# Reshaping a minibinder against an Actinomycetes acyl dehydratase

The target, an acyl dehydratase from an Actinomycetes bacterium: MSPDTSSFPAVTDTVTQAEIDVYAELSTDFNPLHVDPEAAAASEFGGIIAHGPIALHAFFRAATQWLGTEAAPAGSNIRITYRAPTRPGDRITCRLVEASETEPGHFEVSAECVNQDETVVVSIAATLVAA

The starting binder, 67 residues long: MDDKTKEEIYELFYKRNKFLANSTNKSNPVKITQEYEGLSDPEIPVYRSSDLVSYSEILERLKEALR

Here is the predicted structure of the unmutated complex.
Amino acid sequence: MSPDTSSFPAVTDTVTQAEIDVYAELSTDFNPLHVDPEAAAASEFGGIIAHGPIALHAFFRAATQWLGTEAAPAGSNIRITYRAPTRPGDRITCRLVEASETEPGHFEVSAECVNQDETVVVSIAATLVAA
Amino acid sequence: MDDKTKEEIYELFYKRNKFLANSTNKSNPVKITQEYEGLSDPEIPVYRSSDLVSYSEILERLKEALR
Repeated sequence: MSPDTSSFPAVTDTVTQAEIDVYAELSTDFNPLHVDPEAAAASEFGGIIAHGPIALHAFFRAATQWLGTEAAPAGSNIRITYRAPTRPGDRITCRLVEASETEPGHFEVSAECVNQDETVVVSIAATLVAA
Repeated sequence: MDDKTKEEIYELFYKRNKFLANSTNKSNPVKITQEYEGLSDPEIPVYRSSDLVSYSEILERLKEALR
């Protein structure tokens, strides 16, 4: 079943420090920017920032619902660009920018995760291959 | 109120990261490319570490945490 581009779900995640701390453990990425408020405040970011992949989770959730599957289909190609920092308390919404079936069973998808200030924090360009 | 337990966070992250489970499909993998635009900060030593963990390893660690 081909997904209907008009049915891309609106998905919003709220990012918390608890989630950031857990991701630091899972990724073994304890960069002070993610876990040390004083070091982060002294940095060019002026405060804690999340690991990039946390904001990407909104895309995972939206895409899962849109495709009706737990996982991106085998053979898919997903390009991810982290464009701006995400901070504790940010609300991240993934939205579809464009989707088209360029060949039978192949979908070109462009999506963005944006924060409450309408800043794009993650861009996604994917070729999704229907099983 | 807003504080999820660590176990709840593991469960949420597992469900979310399953999206990339086929990245390890040997015959027809999902290919993932990622880059940071303007988010890289070379002044932070941990960032330059080769310990950046693949999505497949994140998923495996989530499975272990939920066992």

The site combines a helical face around target V22 and L26, a hydrophobic patch around F60 and A72, and a strand edge from N77 to Y82. The binder lays its first helix across the face and patch and pairs its own strand with that edge. All structures and effects on binding here are a model's predictions, presumably reasonable guesses, and none is measured.

## F to K at position 13, E to I at position 35

What if the first helix gains a charge and the strand loses one?

Prediction: Binding is far less likely than for the starting design, and the model cannot place the variant reliably. Binder F13 originally lies against target V22, Y23, L26 and H57, while binder E35 hydrogen-bonds to target T81. Burying lysine is probably costly, though the replacements are not tested separately.

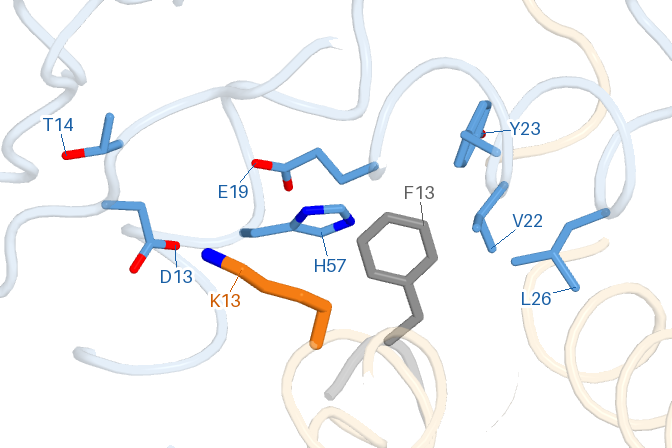
F to K at position 13, with the old side chain gray, the new one orange, and target residues including V22, Y23 and H57 blue. The close-ups each come from a single predicted structure, whose polar contacts are dashed; a bond that most other predictions lack is treated as absent in the text.

## F to E at position 19, N to R at position 28, D to S at position 51

How does redistributing charge affect the binder?

Prediction: The variant is much less likely to bind, and its placement is uncertain. In the incumbent, the best design so far, F19 nestles among target F60, A63 and L67, N28 meets target A74, and D51 has no lasting partner. Glutamate plausibly suits that hydrophobic patch poorly, but the other replacements may contribute.

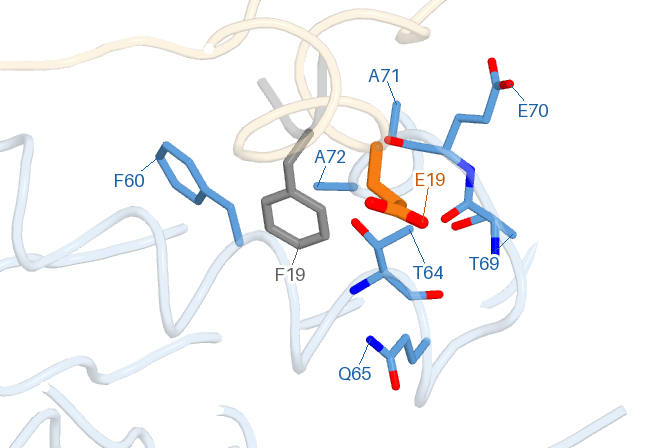
F to E at position 19, overlaid on the earlier pose near target F60, T64 and A72.

## Y to F at position 55

What follows from removing a hydroxyl in the third helix?

Prediction: By the model, binding becomes more likely. Binder Y55 hydrogen-bonds to target Y82, whereas phenylalanine settles against target P53, L56 and I80, suggesting that the ring is better used in nonpolar packing. Binder R16 also gains a salt bridge to target E19. This variant becomes the incumbent.

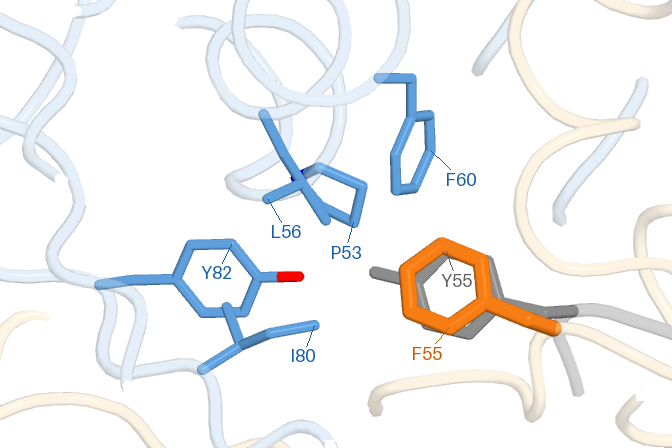
Y to F at position 55, with target P53, L56, I80 and Y82.

## F to M at position 19

What does a flexible hydrophobic side chain do in place of this ring?

Prediction: It makes binding far less likely. Binder F19 touches target F59, F60, A63, L67, A71 and A72, but methionine holds no consistent contact, and binder V30 loses target I78. Hydrophobicity alone seems insufficient here without a broad, rigid ring.

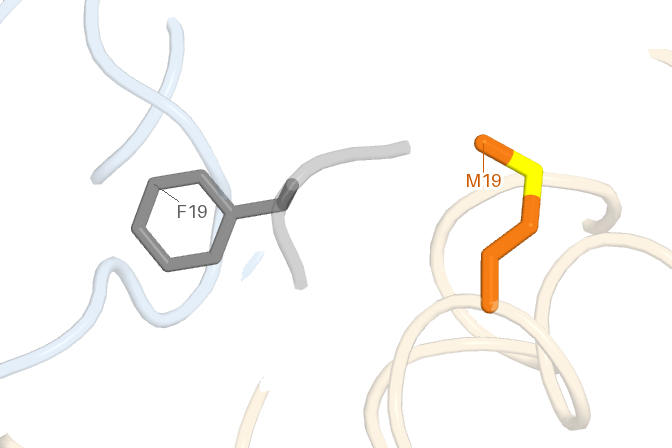
F to M at position 19, with the old binder overlaid on the new pose and no target residue near enough to draw.

## F to S at position 19, Y to V at position 47

What if two aromatic residues become smaller?

Prediction: The model finds binding much less likely and offers no dependable pose. The variant removes both the ring in the target's F60 patch and binder Y47, which rests against target F45, I49, Y82 and P85. Lost packing at either place could be responsible.

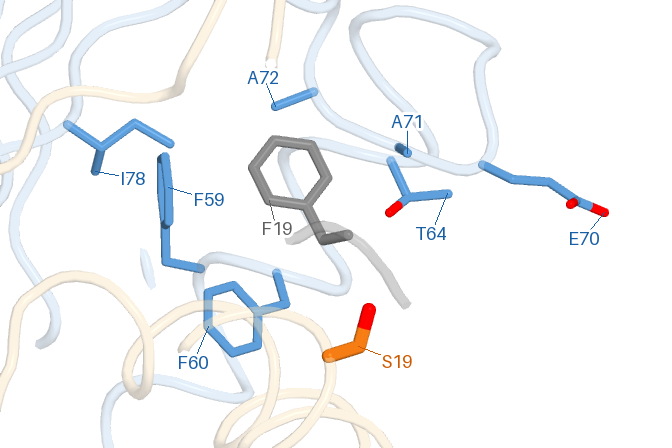
F to S at position 19, overlaid on the earlier pose near target F59, F60 and A72.

## L to V at position 20, D to F at position 51

How does trimming the first helix while adding a ring to the second fare?

Prediction: This variant is more likely to bind, and both replacements carry forward. Binder V20 touches target F60 as leucine does, and binder F51, like the aspartate, only grazes target D29. Removing an acid near another acid might help, but the contacts do not explain the gain.

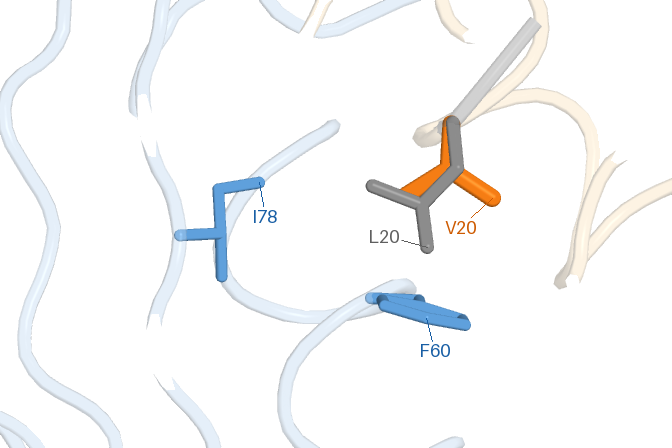
L to V at position 20, beside target F60 and I78.

## I to R at position 44

What does a positive charge in the second helix change?

Prediction: Binding is about as likely as before, so the incumbent stays. Binder I44 only brushes target E44, and arginine finds no stable partner. A nearby opposite charge does not guarantee a salt bridge.

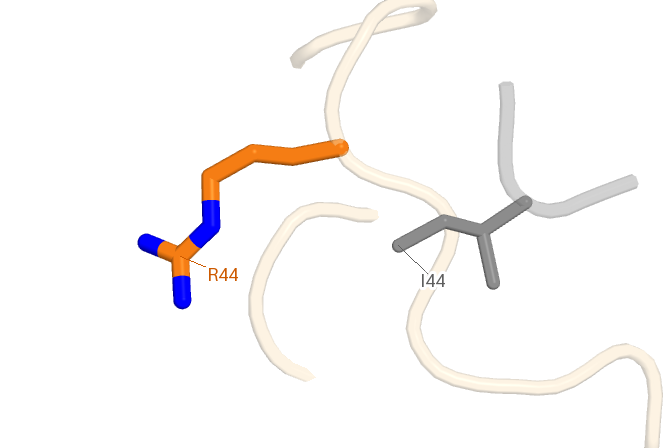
I to R at position 44, with the old binder overlaid on the new pose and no target residue within drawing range.

## F to W at position 19, Q to I at position 34, E to L at position 43

What comes of a larger ring and two new aliphatic side chains?

Prediction: The model rates the variant more likely to bind, making it the incumbent. Binder W19 gives up target F59 and F60 but reaches E70 and I78 and hydrogen-bonds to T69. Binder I34 stays against target Y82 without glutamine's hydrogen bond. Binder L43 covers target F45 and P85, where glutamate merely skims target E44. Better nonpolar fit may explain the gain, though no single replacement can be credited.

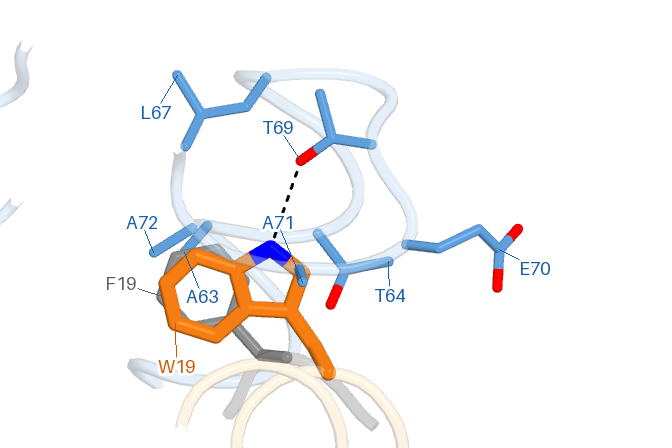
F to W at position 19, among target A63, L67, T69 and A72.

## I to V at position 9, V to T at position 20, T to R at position 33

What if small helix changes accompany an arginine in the strand?

Prediction: Binding is far less likely, with no trustworthy pose. In the incumbent, I9 meets target A18, E19 and V22, V20 meets target F60, and T33 pairs with the target strand. Reduced packing, a hydroxyl beside target F60, or repulsion from target R79 could each contribute.

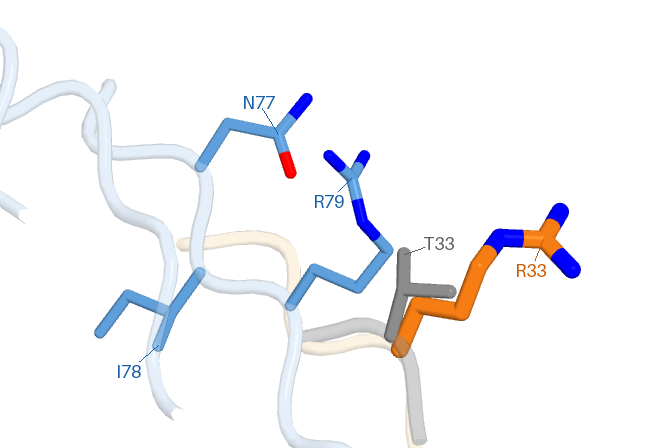
T to R at position 33, near target N77, I78 and R79.

## K to A at position 31, E to D at position 35

How does the strand respond to shorter side chains?

Prediction: The likelihood of binding is essentially unchanged, and the incumbent remains. Both positions keep their backbone hydrogen bonds to the target. Binder D35 loses the hydrogen bond to target T81 but preserves the salt bridge to R79, which may be why it is tolerated.

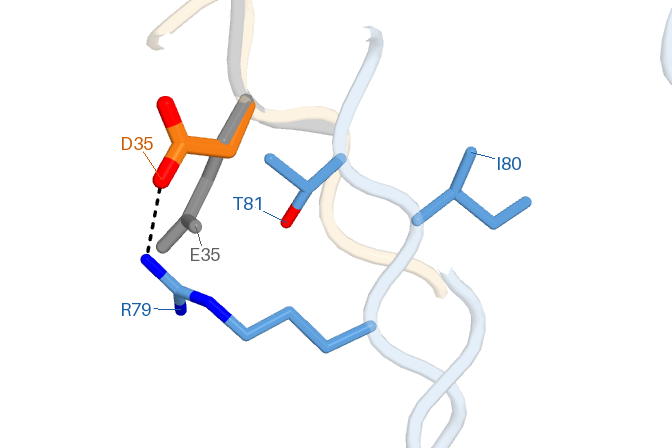
E to D at position 35, with target R79, I80 and T81.

## I to Y at position 32, T to V at position 33

What happens with tyrosine and valine in the middle of the strand?

Prediction: The variant is less likely to bind than the incumbent. Strand pairing persists, binder Y32 firms up a marginal contact with target I78, and binder V33 adds packing against target R79. However, binder N22 and S23 lose hydrogen bonds to the backbone of target E70 and A72, possibly outweighing those gains.

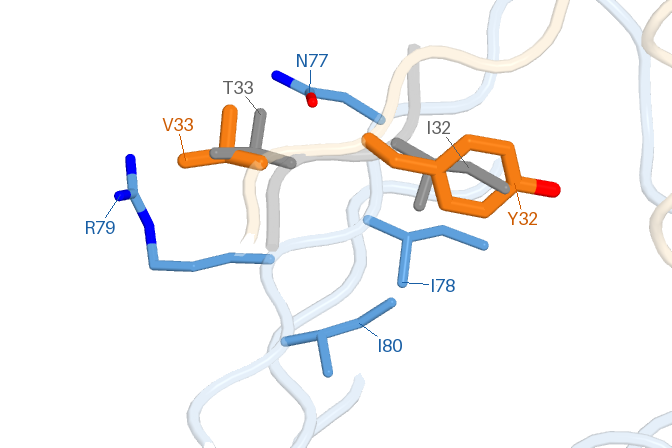
I to Y at position 32 and T to V at position 33, along target N77 to I80.

## V to A at position 46

What is the effect of shrinking this valine in the second helix?

Prediction: By the model, binding becomes much less likely. Binder V46 lightly touches target D29, N31, L33 and H34, while alanine makes a backbone hydrogen bond to target H34. Farther off, binder W19 loses target L67, and binder G38 loses its backbone bond to target Y82. The binder may shift as a whole, since local contacts do not explain so large a drop.

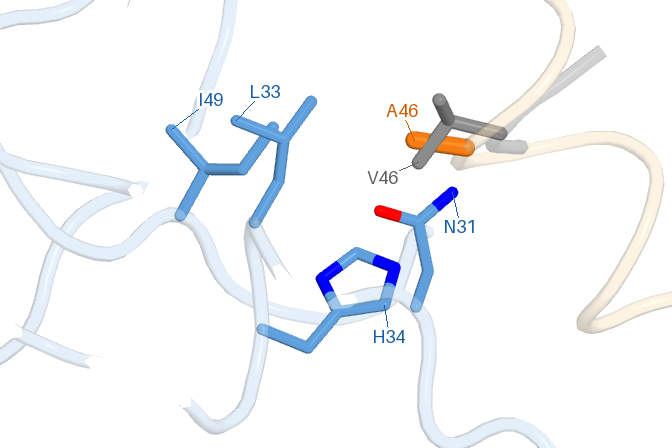
V to A at position 46, near target N31, L33 and H34.

## L to M at position 43, S to D at position 50

How does the second helix fare with methionine and aspartate?

Prediction: This pair leaves the design far less likely to bind. Binder M43 retains leucine's contacts with target F45 and P85. Binder S50, however, hydrogen-bonds to target D29, and aspartate puts a like charge there. Repulsion is a plausible cause, despite a new hydrogen bond to the backbone of target G52.

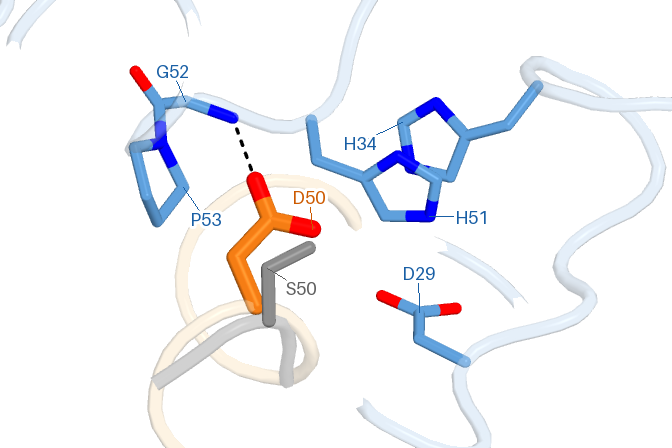
S to D at position 50, with target D29, G52 and P53.

## N to R at position 28, E to L at position 35, L to E at position 39

What if charges move around the strand and its flanking loops?

Prediction: The model makes binding much less likely. Binder R28 engages target A74 and G75 more than asparagine does, but binder L35 forfeits the salt bridge to target R79 and the hydrogen bond to T81. Binder E39 abandons leucine's packing against target Y82 and A84. These losses probably dominate.

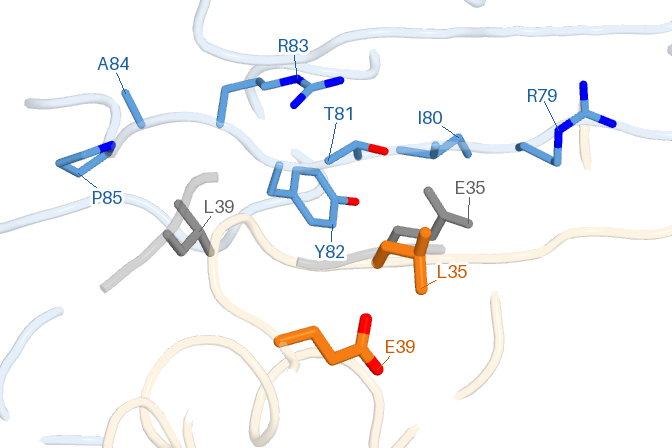
E to L at position 35 and L to E at position 39, along target R79 to P85.

## I to W at position 34, L to V at position 39

What results from a bulkier strand residue and a smaller loop residue?

Prediction: The variant is far less likely to bind. Binder W34 keeps target Y82 and adds I80, but binder V39 leaves target Y82 and A84, only skimming E44 and F45. Binder E35 also loses its salt bridge. Valine may be too short, or tryptophan may displace its neighbours.

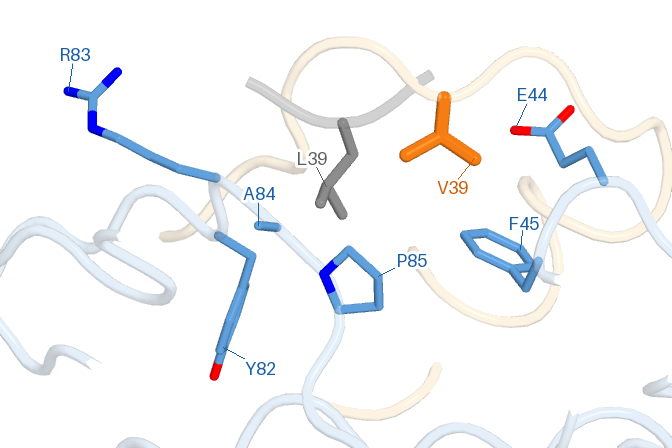
L to V at position 39, near target E44, F45, Y82 and A84.

## I to Y at position 9, E to K at position 35, E to D at position 37

How do a new ring, a reversed charge and a shorter acid combine?

Prediction: Binding is less likely than for the incumbent. Binder Y9 keeps isoleucine's packing and adds a hydrogen bond to target T16, and binder D37 gains a salt bridge to target R83. Binder K35 retains strand pairing but loses the salt bridge to target R79, which may outweigh those additions.

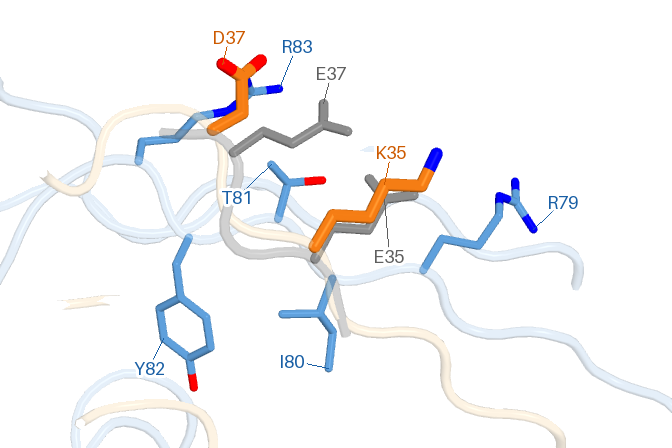
E to K at position 35 and E to D at position 37, along target R79 to R83.

## The final design and what the target wants

The best design overall: MDDKTKEEIYELFYKRNKWVANSTNKSNPVKITIEYEGLSDPLIPVYRSSFLVSFSEILERLKEALR

By the model, it is far more likely to bind than the start. It carries F to W at position 19, L to V at position 20, Q to I at position 34, E to L at position 43, D to F at position 51 and Y to F at position 55.

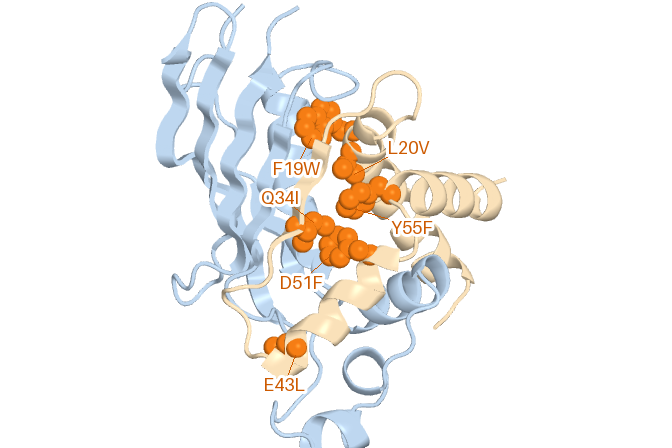
The final complex, with the target pale blue, the binder pale orange and side chains that differ from the start as orange spheres.

The predictions favor a large aromatic at binder position 19, against target A63, L67 and A72, and phenylalanine over tyrosine at position 55. Nonpolar packing continues around them: binder V20 and F55 end up against target F60, binder F51 against target P53, L56 and Y82, and binder L43 against target F45 and P85. Binder I9, F13 and I58 cover the target's helical face.

They also favor backbone pairing from binder positions 31, 33 and 35, an acid at 35 facing target R79, leucine at 39 against target Y82 and A84, and a small hydrogen-bond donor at 50 beside target D29. These side-chain preferences are inferred from combined replacements.

The clearest things to avoid, each modelled alone, are methionine at binder position 19 and alanine at 46. Less certainly, the predictions disfavor charges at nonpolar binder positions 13, 19 and 39, an acid beside target D29, and a positive charge beside target R79.